# A minibinder against a C-type lectin domain

A cysteine on a strand near the target's C-terminus lies among valine, isoleucine and phenylalanine side chains, in the patch where a 93-residue minibinder docks. The target is a C-type lectin domain-containing protein from Tetrapoda. All structures and outcomes here are model predictions, untested by experiment.

Target sequence: MHFVPFLAALLFARGAIAGEKTFVTSGKELTYEQSNSICQKAGGQLASPKNSEENTAVLEVAQHYGLFPFLGITDIQTEGIFRYSDGKSLAYSNWSPGEPNQWGEEDCVEMQLNGIWNDKSCKEKRLIICEFQS

Starting binder: SDEEIMKELIELLKAGDAEKIMAFLKKHGLTQSTFKRMYKAVMEELDEDDDEELLEIAFRIQRFAIKLQIQDNKKKNGGGDKPNERVLDFELQ

Predicted starting complex, target first:
Amino acid sequence: MHFVPFLAALLFARGAIAGEKTFVTSGKELTYEQSNSICQKAGGQLASPKNSEENTAVLEVAQHYGLFPFLGITDIQTEGIFRYSDGKSLAYSNWSPGEPNQWGEEDCVEMQLNGIWNDKSCKEKRLIICEFQS
Amino acid sequence: SDEEIMKELIELLKAGDAEKIMAFLKKHGLTQSTFKRMYKAVMEELDEDDDEELLEIAFRIQRFAIKLQIQDNKKKNGGGDKPNERVLDFELQ
């Protein structure tokens, strides 16, 4: 019996694979804090593209819904310096020209529907996309 | 008895174990369409103030469903490596 087609038909799921990562969404919009907590409790983290292939995978998920997702990247630890949720420095970025604009608020990162990143208030609601390692 | 079945289903969804969910469906003679309606009804009660626990459970189930899809695709491809990513599109409609 092929579990995957049967289980997929029972569940509302949208995902993309890039290398060893899987990106998954419920289609809901939440604050950064809510999204980060949910992804971590589920055994993953917020989507944090570390190369162009991963950025494209996240983009494909987001384009299905027509919504901008939050990424697992903030400057909470050190203002003006964006880091992954584990505190490591960015290895890859895809900022819009003139971004981040650094207006002193706690800043999070959204991905727009062309795949380009913009800084945004962590209190706004954006599409939740979690990443999981294989 | 339907109430008892629904309670057990919620606990199985919380555990996120696809094999146990499938065994549950077989045990109770539930069709795929009946399970889909029951699951959809539970998820539709998640409103603007959604319970984080229920949403976490949904992600655990989605994670396992996608993981099983990857394993099934590997078996069909004879275990060959695929350097390109694959987009998975799962909808119940």
């Amino acid at each position: 019996m092929h579990f995957v087609p049967f289980l997929a038909a029972l569940l509302f799921a949208r995902g993309a694979i890039a290398g060893e990562k899987t990106f998954v969404t419920s289609g809901k919009e939440l604050t950064y804090e809510q999204s980060n907590s949910i992804c971590q409790k589920a055994g993953g983290q917020l989507a944090s593209p570390k190369n162009s292939e991963e950025n494209t995978a996240v983009l494909e998920v987001a384009q299905h819904y027509g919504l901008f997702p939050f990424l697992g990247i903030t400057d909470i630890q050190t203002e003006g310096i964006f880091r992954y949720s584990d505190g490591k420095s960015l290895a890859y970025s895809n900022w819009s020209p003139g971004e981040p604009n650094q207006w002193g608020e706690e800043d999070c990162v959204e991905m727009q529907l062309n795949g380009i990143w913009n800084d945004k208030s962590c209190k706004e609601k954006r599409l939740i996309i979690c990443e999981f390692q294989s | 008895s339907d109430e008892e079945i629904m309670k057990e289903l919620i606990e199985l969804l919380k555990a996120g174990d696809a094999e146990k969910i499938m065994a549950f469906l077989k045990k109770h003679g539930l069709t795929q369409s009946t399970f889909k309606r029951m699951y959809k009804a539970v998820m539709e009660e998640l409103d603007e103030d959604d319970d984080e626990e229920l949403l976490e459970i949904a992600f655990r189930i989605q994670r396992f469903a996608i993981k099983l899809q990857i394993q099934d695709n590997k078996k069909k491809n004879g275990g060959g490596d695929k350097p390109n990513e694959r987009v998975l599109d799962f909808e119940l409609q």

The binder's helix 4 crosses the patch around target C130, while its tail runs along target A13 to I17. Each variant is built on the incumbent, the best design so far, and compared with it.

## 1. E85K

Our calculations indicate that E85K is neutral toward complex formation. Glutamate and lysine alike only graze target I17 from this tail loop, which probably explains why reversing the charge matters so little. The starting design remains the incumbent.

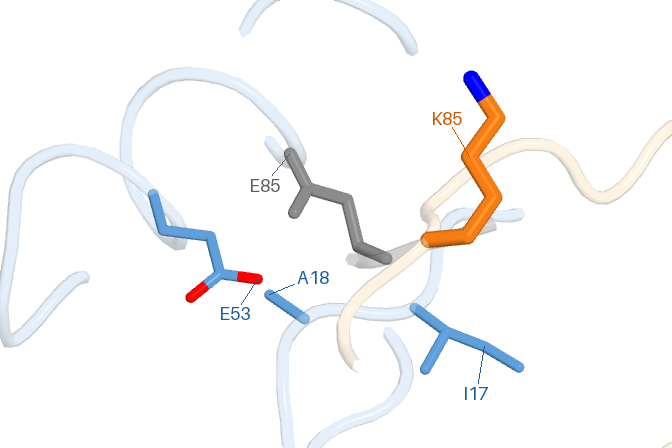
E85K near target I17, A18 and E53, with the old side chain gray, the new one orange and target residues blue. Throughout, dashed lines are the polar contacts of just the one model drawn; some don't hold up in repeat predictions, and the text doesn't count them.

## 2. F59Y/R60Y

If the binder undergoes F59Y/R60Y, its complex is predicted to form less readily. On helix 4, F59 packs against target V24, T25, S26, I38, I128 and C130, while R60 touches target A42 and hydrogen-bonds to the K41 backbone. The variant has no reliable pose, so neither tyrosine can be singled out. Both are dropped.

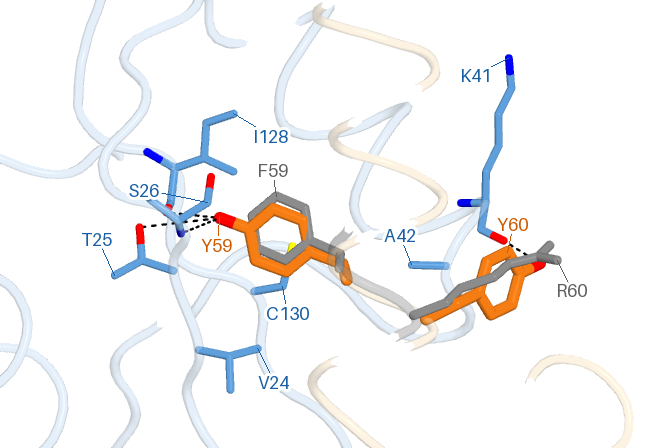
F59Y/R60Y with target V24 to S26, K41, A42, I128 and C130.

## 3. A65F

The predicted effect of A65F on binding is neutral. Neither side chain at this helix 4 position makes lasting contact with the target, although the pose shifts and binder Y39 leaves target L11. The alanine stays.

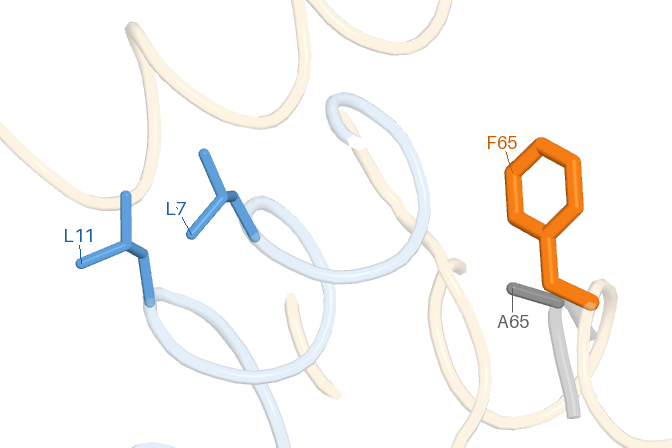
A65F with target L7 and L11.

## 4. Q62L

In this binder, Q62L greatly boosts predicted binding. The helix 4 glutamine lies against target A13 and V24 and hydrogen-bonds to the F12 backbone. Leucine gives up that bond but keeps the packing, suggesting that these nonpolar neighbors prefer a hydrocarbon to a partly buried amide.

The pose also shifts: binder Y39 moves from target L11 to A13, binder I66 reaches target G15, and binder F35 leaves target L10. Q62L becomes the incumbent.

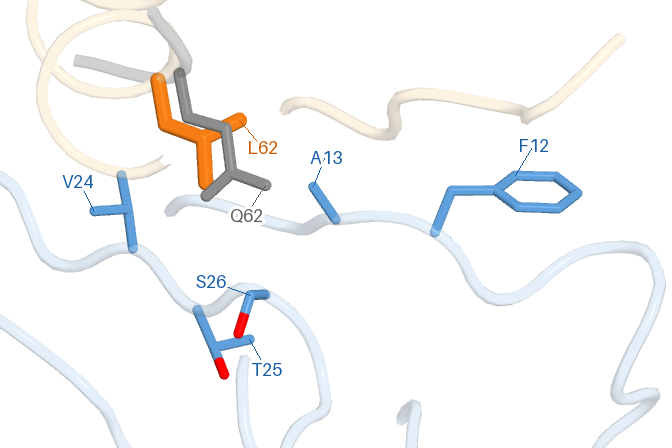
Q62L with target F12, A13 and V24 to S26.

## 5. F59R/R63K

Set against the incumbent, F59R/R63K is far inferior in predicted binding. It replaces both the ring over target C130 and the helix 4 arginine that touches target F132 and hydrogen-bonds to the A42 backbone. No dependable pose emerges. Burying a charge at 59 is plausibly costly, but the lysine may contribute too. Neither is kept.

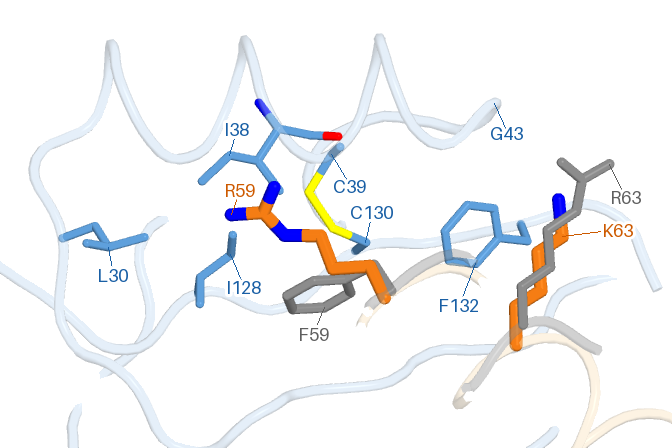
F59R/R63K laid onto the earlier design's pose, with target I38, I128, C130 and F132.

## 6. D89E

With D89E in place, predicted binding stays level. The tail aspartate forms a salt bridge with target R14, and glutamate preserves it while adding some packing there. Either length of acid apparently serves, and D89 stays.

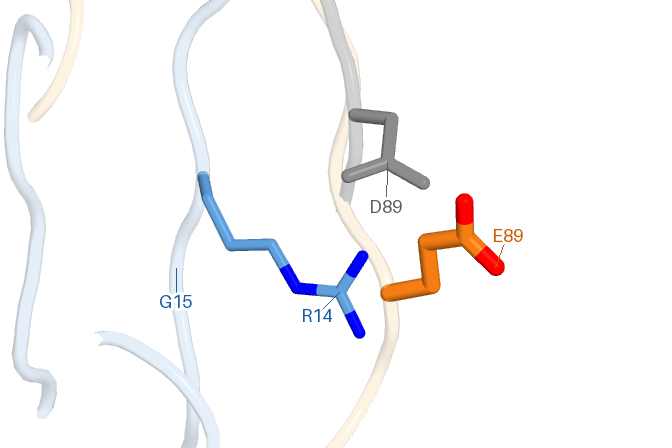
D89E with target R14 and G15, the old binder laid onto the new pose.

## 7. D89S

Our calculations indicate that D89S disfavors complex formation. Short, uncharged serine only brushes target A13 and R14, and the salt bridge disappears. Taken with the glutamate result, this suggests that the negative charge is what counts. The substitution is dropped.

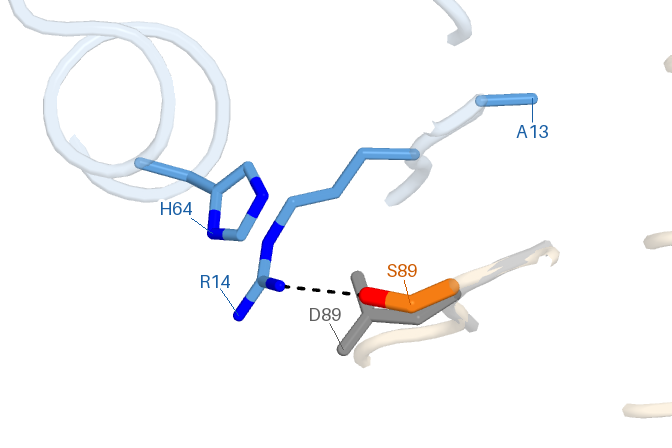
D89S with target A13, R14 and H64.

## 8. R63M

If the binder undergoes R63M, its complex is expected to form less readily. Methionine still rests on target F132 but cannot replace the arginine's hydrogen bond to the A42 backbone, a likely reason for the decline. R63 stays.

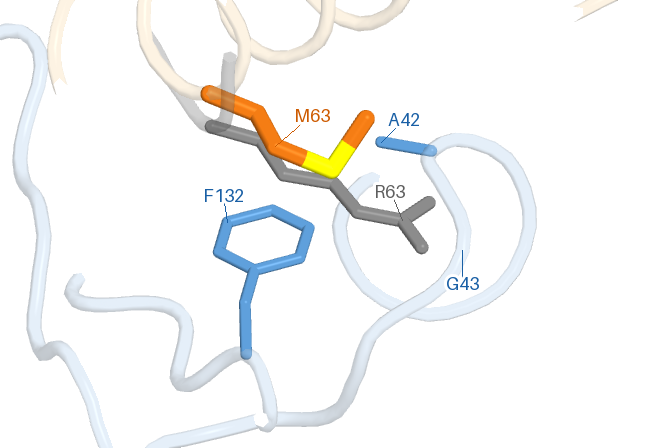
R63M with target A42, G43 and F132.

## 9. L88R

The predicted effect of L88R on binding is negative. The tail leucine pairs backbone to backbone with target G15, whereas arginine only skims target G15 to I17. Binder F90 also loses its backbone bond to target A13. A long, charged side chain may fit poorly along this nonpolar stretch and unsettle the tail. L88 is retained.

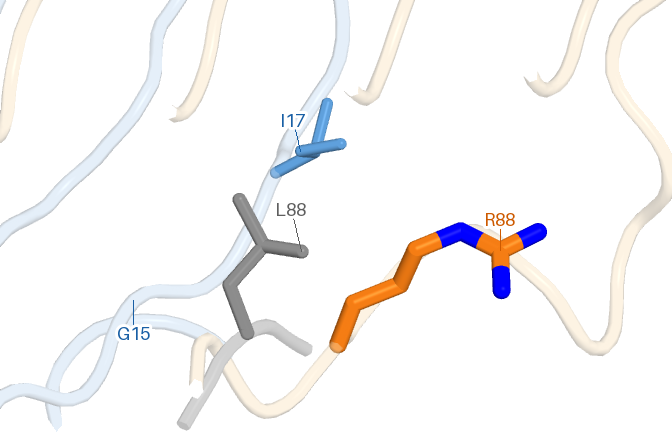
L88R with target G15 and I17, the old binder laid onto the new pose.

## 10. F59L

In this binder, F59L reduces predicted binding. Leucine reaches target T25 and C130 but loses the ring's contacts with V24, S26, I38 and I128. Being hydrophobic seems insufficient here without the breadth of an aromatic ring. The incumbent stands.

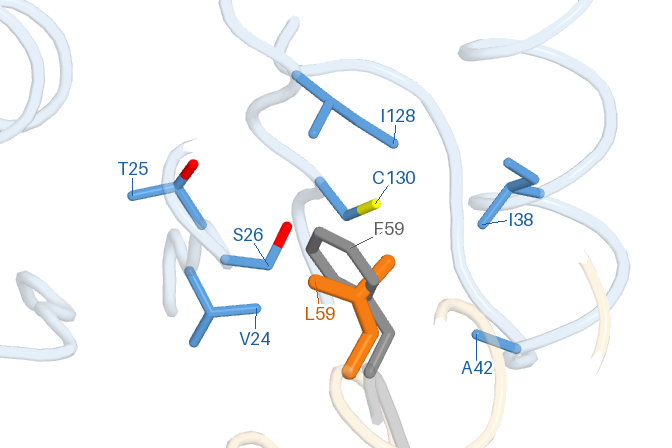
F59L with target V24 to S26, I38, I128 and C130.

## 11. M43F

Compared with the incumbent, M43F is far inferior in modelled binding. The helix 3 methionine only grazes target S26 and K28, and phenylalanine finds no stable partner. The pose shifts, separating binder Y39 from target A13 and binder I66 from target G15. So light an original contact hardly explains the loss, though the rigid ring may disturb how the helices sit. M43 stays.

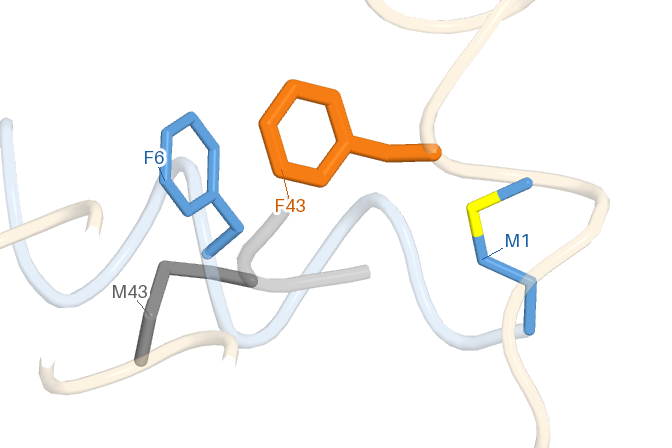
M43F with target M1 and F6, the old binder laid onto the new pose.

## 12. Y39M/M43E

With Y39M/M43E in place, predicted binding falls steeply. On helix 3, Y39 lies against target F12 and A13 and hydrogen-bonds to the F12 backbone, while M43 sits at the interface edge. Neither replacement holds a contact, and the pose moves. The lost tyrosine, the new charge or both could be responsible. The pair is discarded.

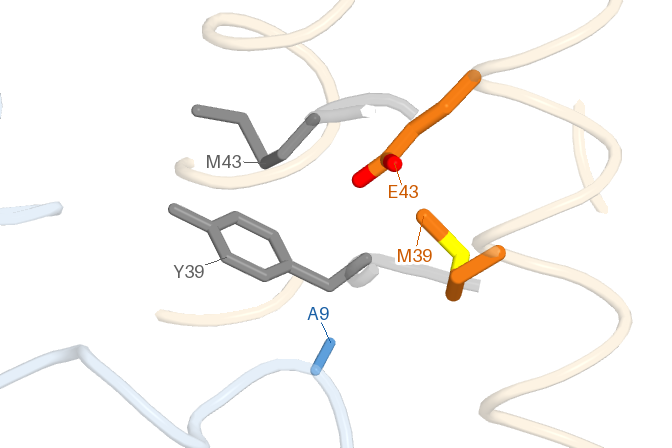
Y39M/M43E with target A9, the old binder laid onto the new pose.

## 13. E56R/F59M

Our calculations indicate that E56R/F59M strongly disfavors complex formation. On helix 4, arginine at 56 loses target A42 and puts a positive charge beside target K41, where glutamate is the more natural partner. Methionine at 59 keeps target V24 and C130 and reaches A42 and F132, but abandons T25, S26, I38 and I128. Either change could hurt, and neither is carried forward.

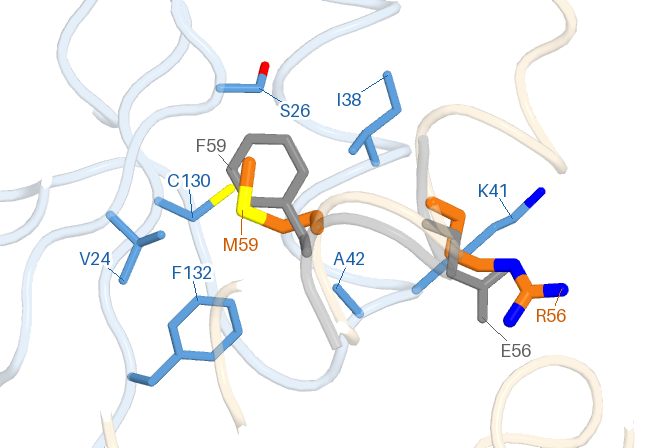
E56R/F59M with target V24, S26, I38, K41, A42, C130 and F132.

## 14. F59Y/R60K

If the binder undergoes F59Y/R60K, its complex is predicted to form more readily. Tyrosine keeps all of the phenylalanine's packing and adds hydrogen bonds to the target's S26 side chain and the backbones of S26 and I128. Lysine still touches target A42 but loses the bond to the K41 backbone. Elsewhere, binder D50 gains a salt bridge with target K125, while binder L88 and F90 lose their backbone bonds to target G15 and A13.

The hydroxyl is a plausible source of the gain, though it is not isolated. The contrast with variant 2 hints that tyrosine at 60 is the problem there, but that variant also lacks Q62L. This design becomes the incumbent.

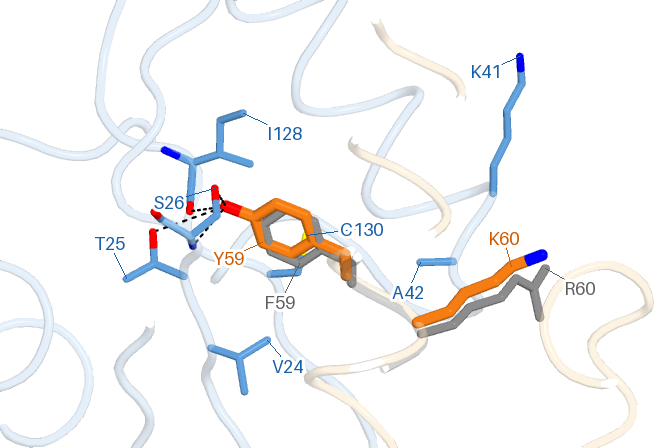
F59Y/R60K with target V24 to S26, K41, A42, I128 and C130.

## 15. R63K/D89E

The computed effect of R63K/D89E on binding is negative. Lysine keeps target F132 but, like methionine, lacks the bond to the A42 backbone. Glutamate this time forms no salt bridge with target R14. D89E alone is neutral in the earlier incumbent, which points toward the lysine, but both lost interactions may matter. Neither substitution is kept.

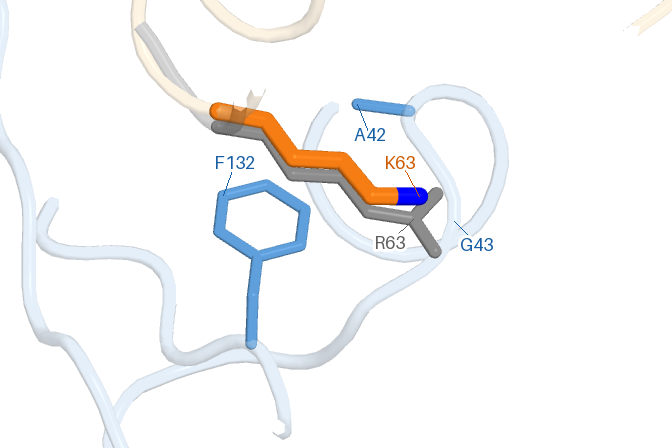
R63K with target A42, G43 and F132.

## 16. F64Y/N84K

In this binder, F64Y/N84K does not appreciably alter predicted binding. Position 64 on helix 4 and position 84 in the tail loop have no persistent target contact before or after. Small gains and losses elsewhere appear to balance, and the incumbent is unchanged.

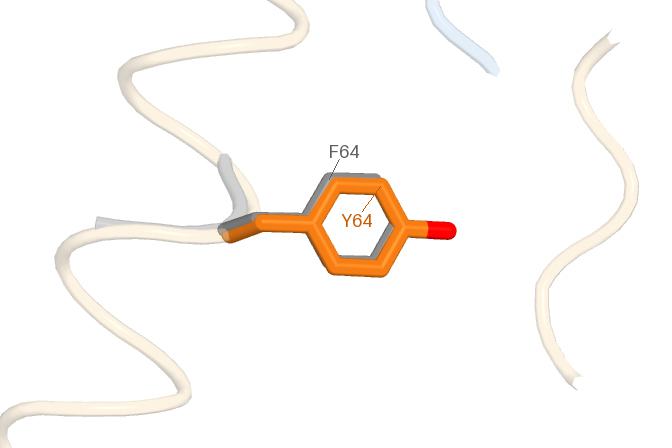
F64Y, with no target residue close enough to be drawn.

## The final design

The best design is variant 14, carrying F59Y/R60K/Q62L. Its predicted binding is far better than that of the starting design, and its interface is modelled with confidence.

Final binder: SDEEIMKELIELLKAGDAEKIMAFLKKHGLTQSTFKRMYKAVMEELDEDDDEELLEIAYKILRFAIKLQIQDNKKKNGGGDKPNERVLDFELQ

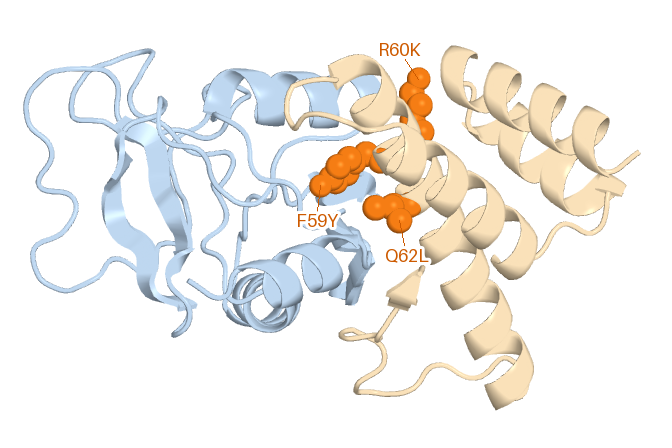
The final complex, with the target pale blue, the binder pale orange and the side chains that differ from the start as orange spheres.

## What this target wants

The predictions favor an interface carried by helix 4. Binder position 59 wants an aromatic ring over target V24, I38, I128 and C130, with tyrosine also reaching polar groups on S26 and I128. Position 62 wants a nonpolar side chain such as leucine against target A13 and V24, the clearest single gain. Position 63 does best with arginine, which both touches target F132 and bonds to the A42 backbone.

Around that core, the predictions favor retaining binder Y39, M43 and E56, with leucine at 88 beside target I17 and an acid at 89 facing target R14. In the final model, the tail pairs with the target backbone through binder R86, V87, F90 and L92. Binder positions 64, 65, 84 and 85 tolerate the substitutions tried, without benefit.

The changes to avoid are a nonaromatic side chain at 59, methionine at 63, phenylalanine at 43, arginine at 88 and loss of the charge at 89. Tyrosine at 60, arginine at 56, lysine at 63 and Y39M/M43E are also suspect, though seen only in paired substitutions.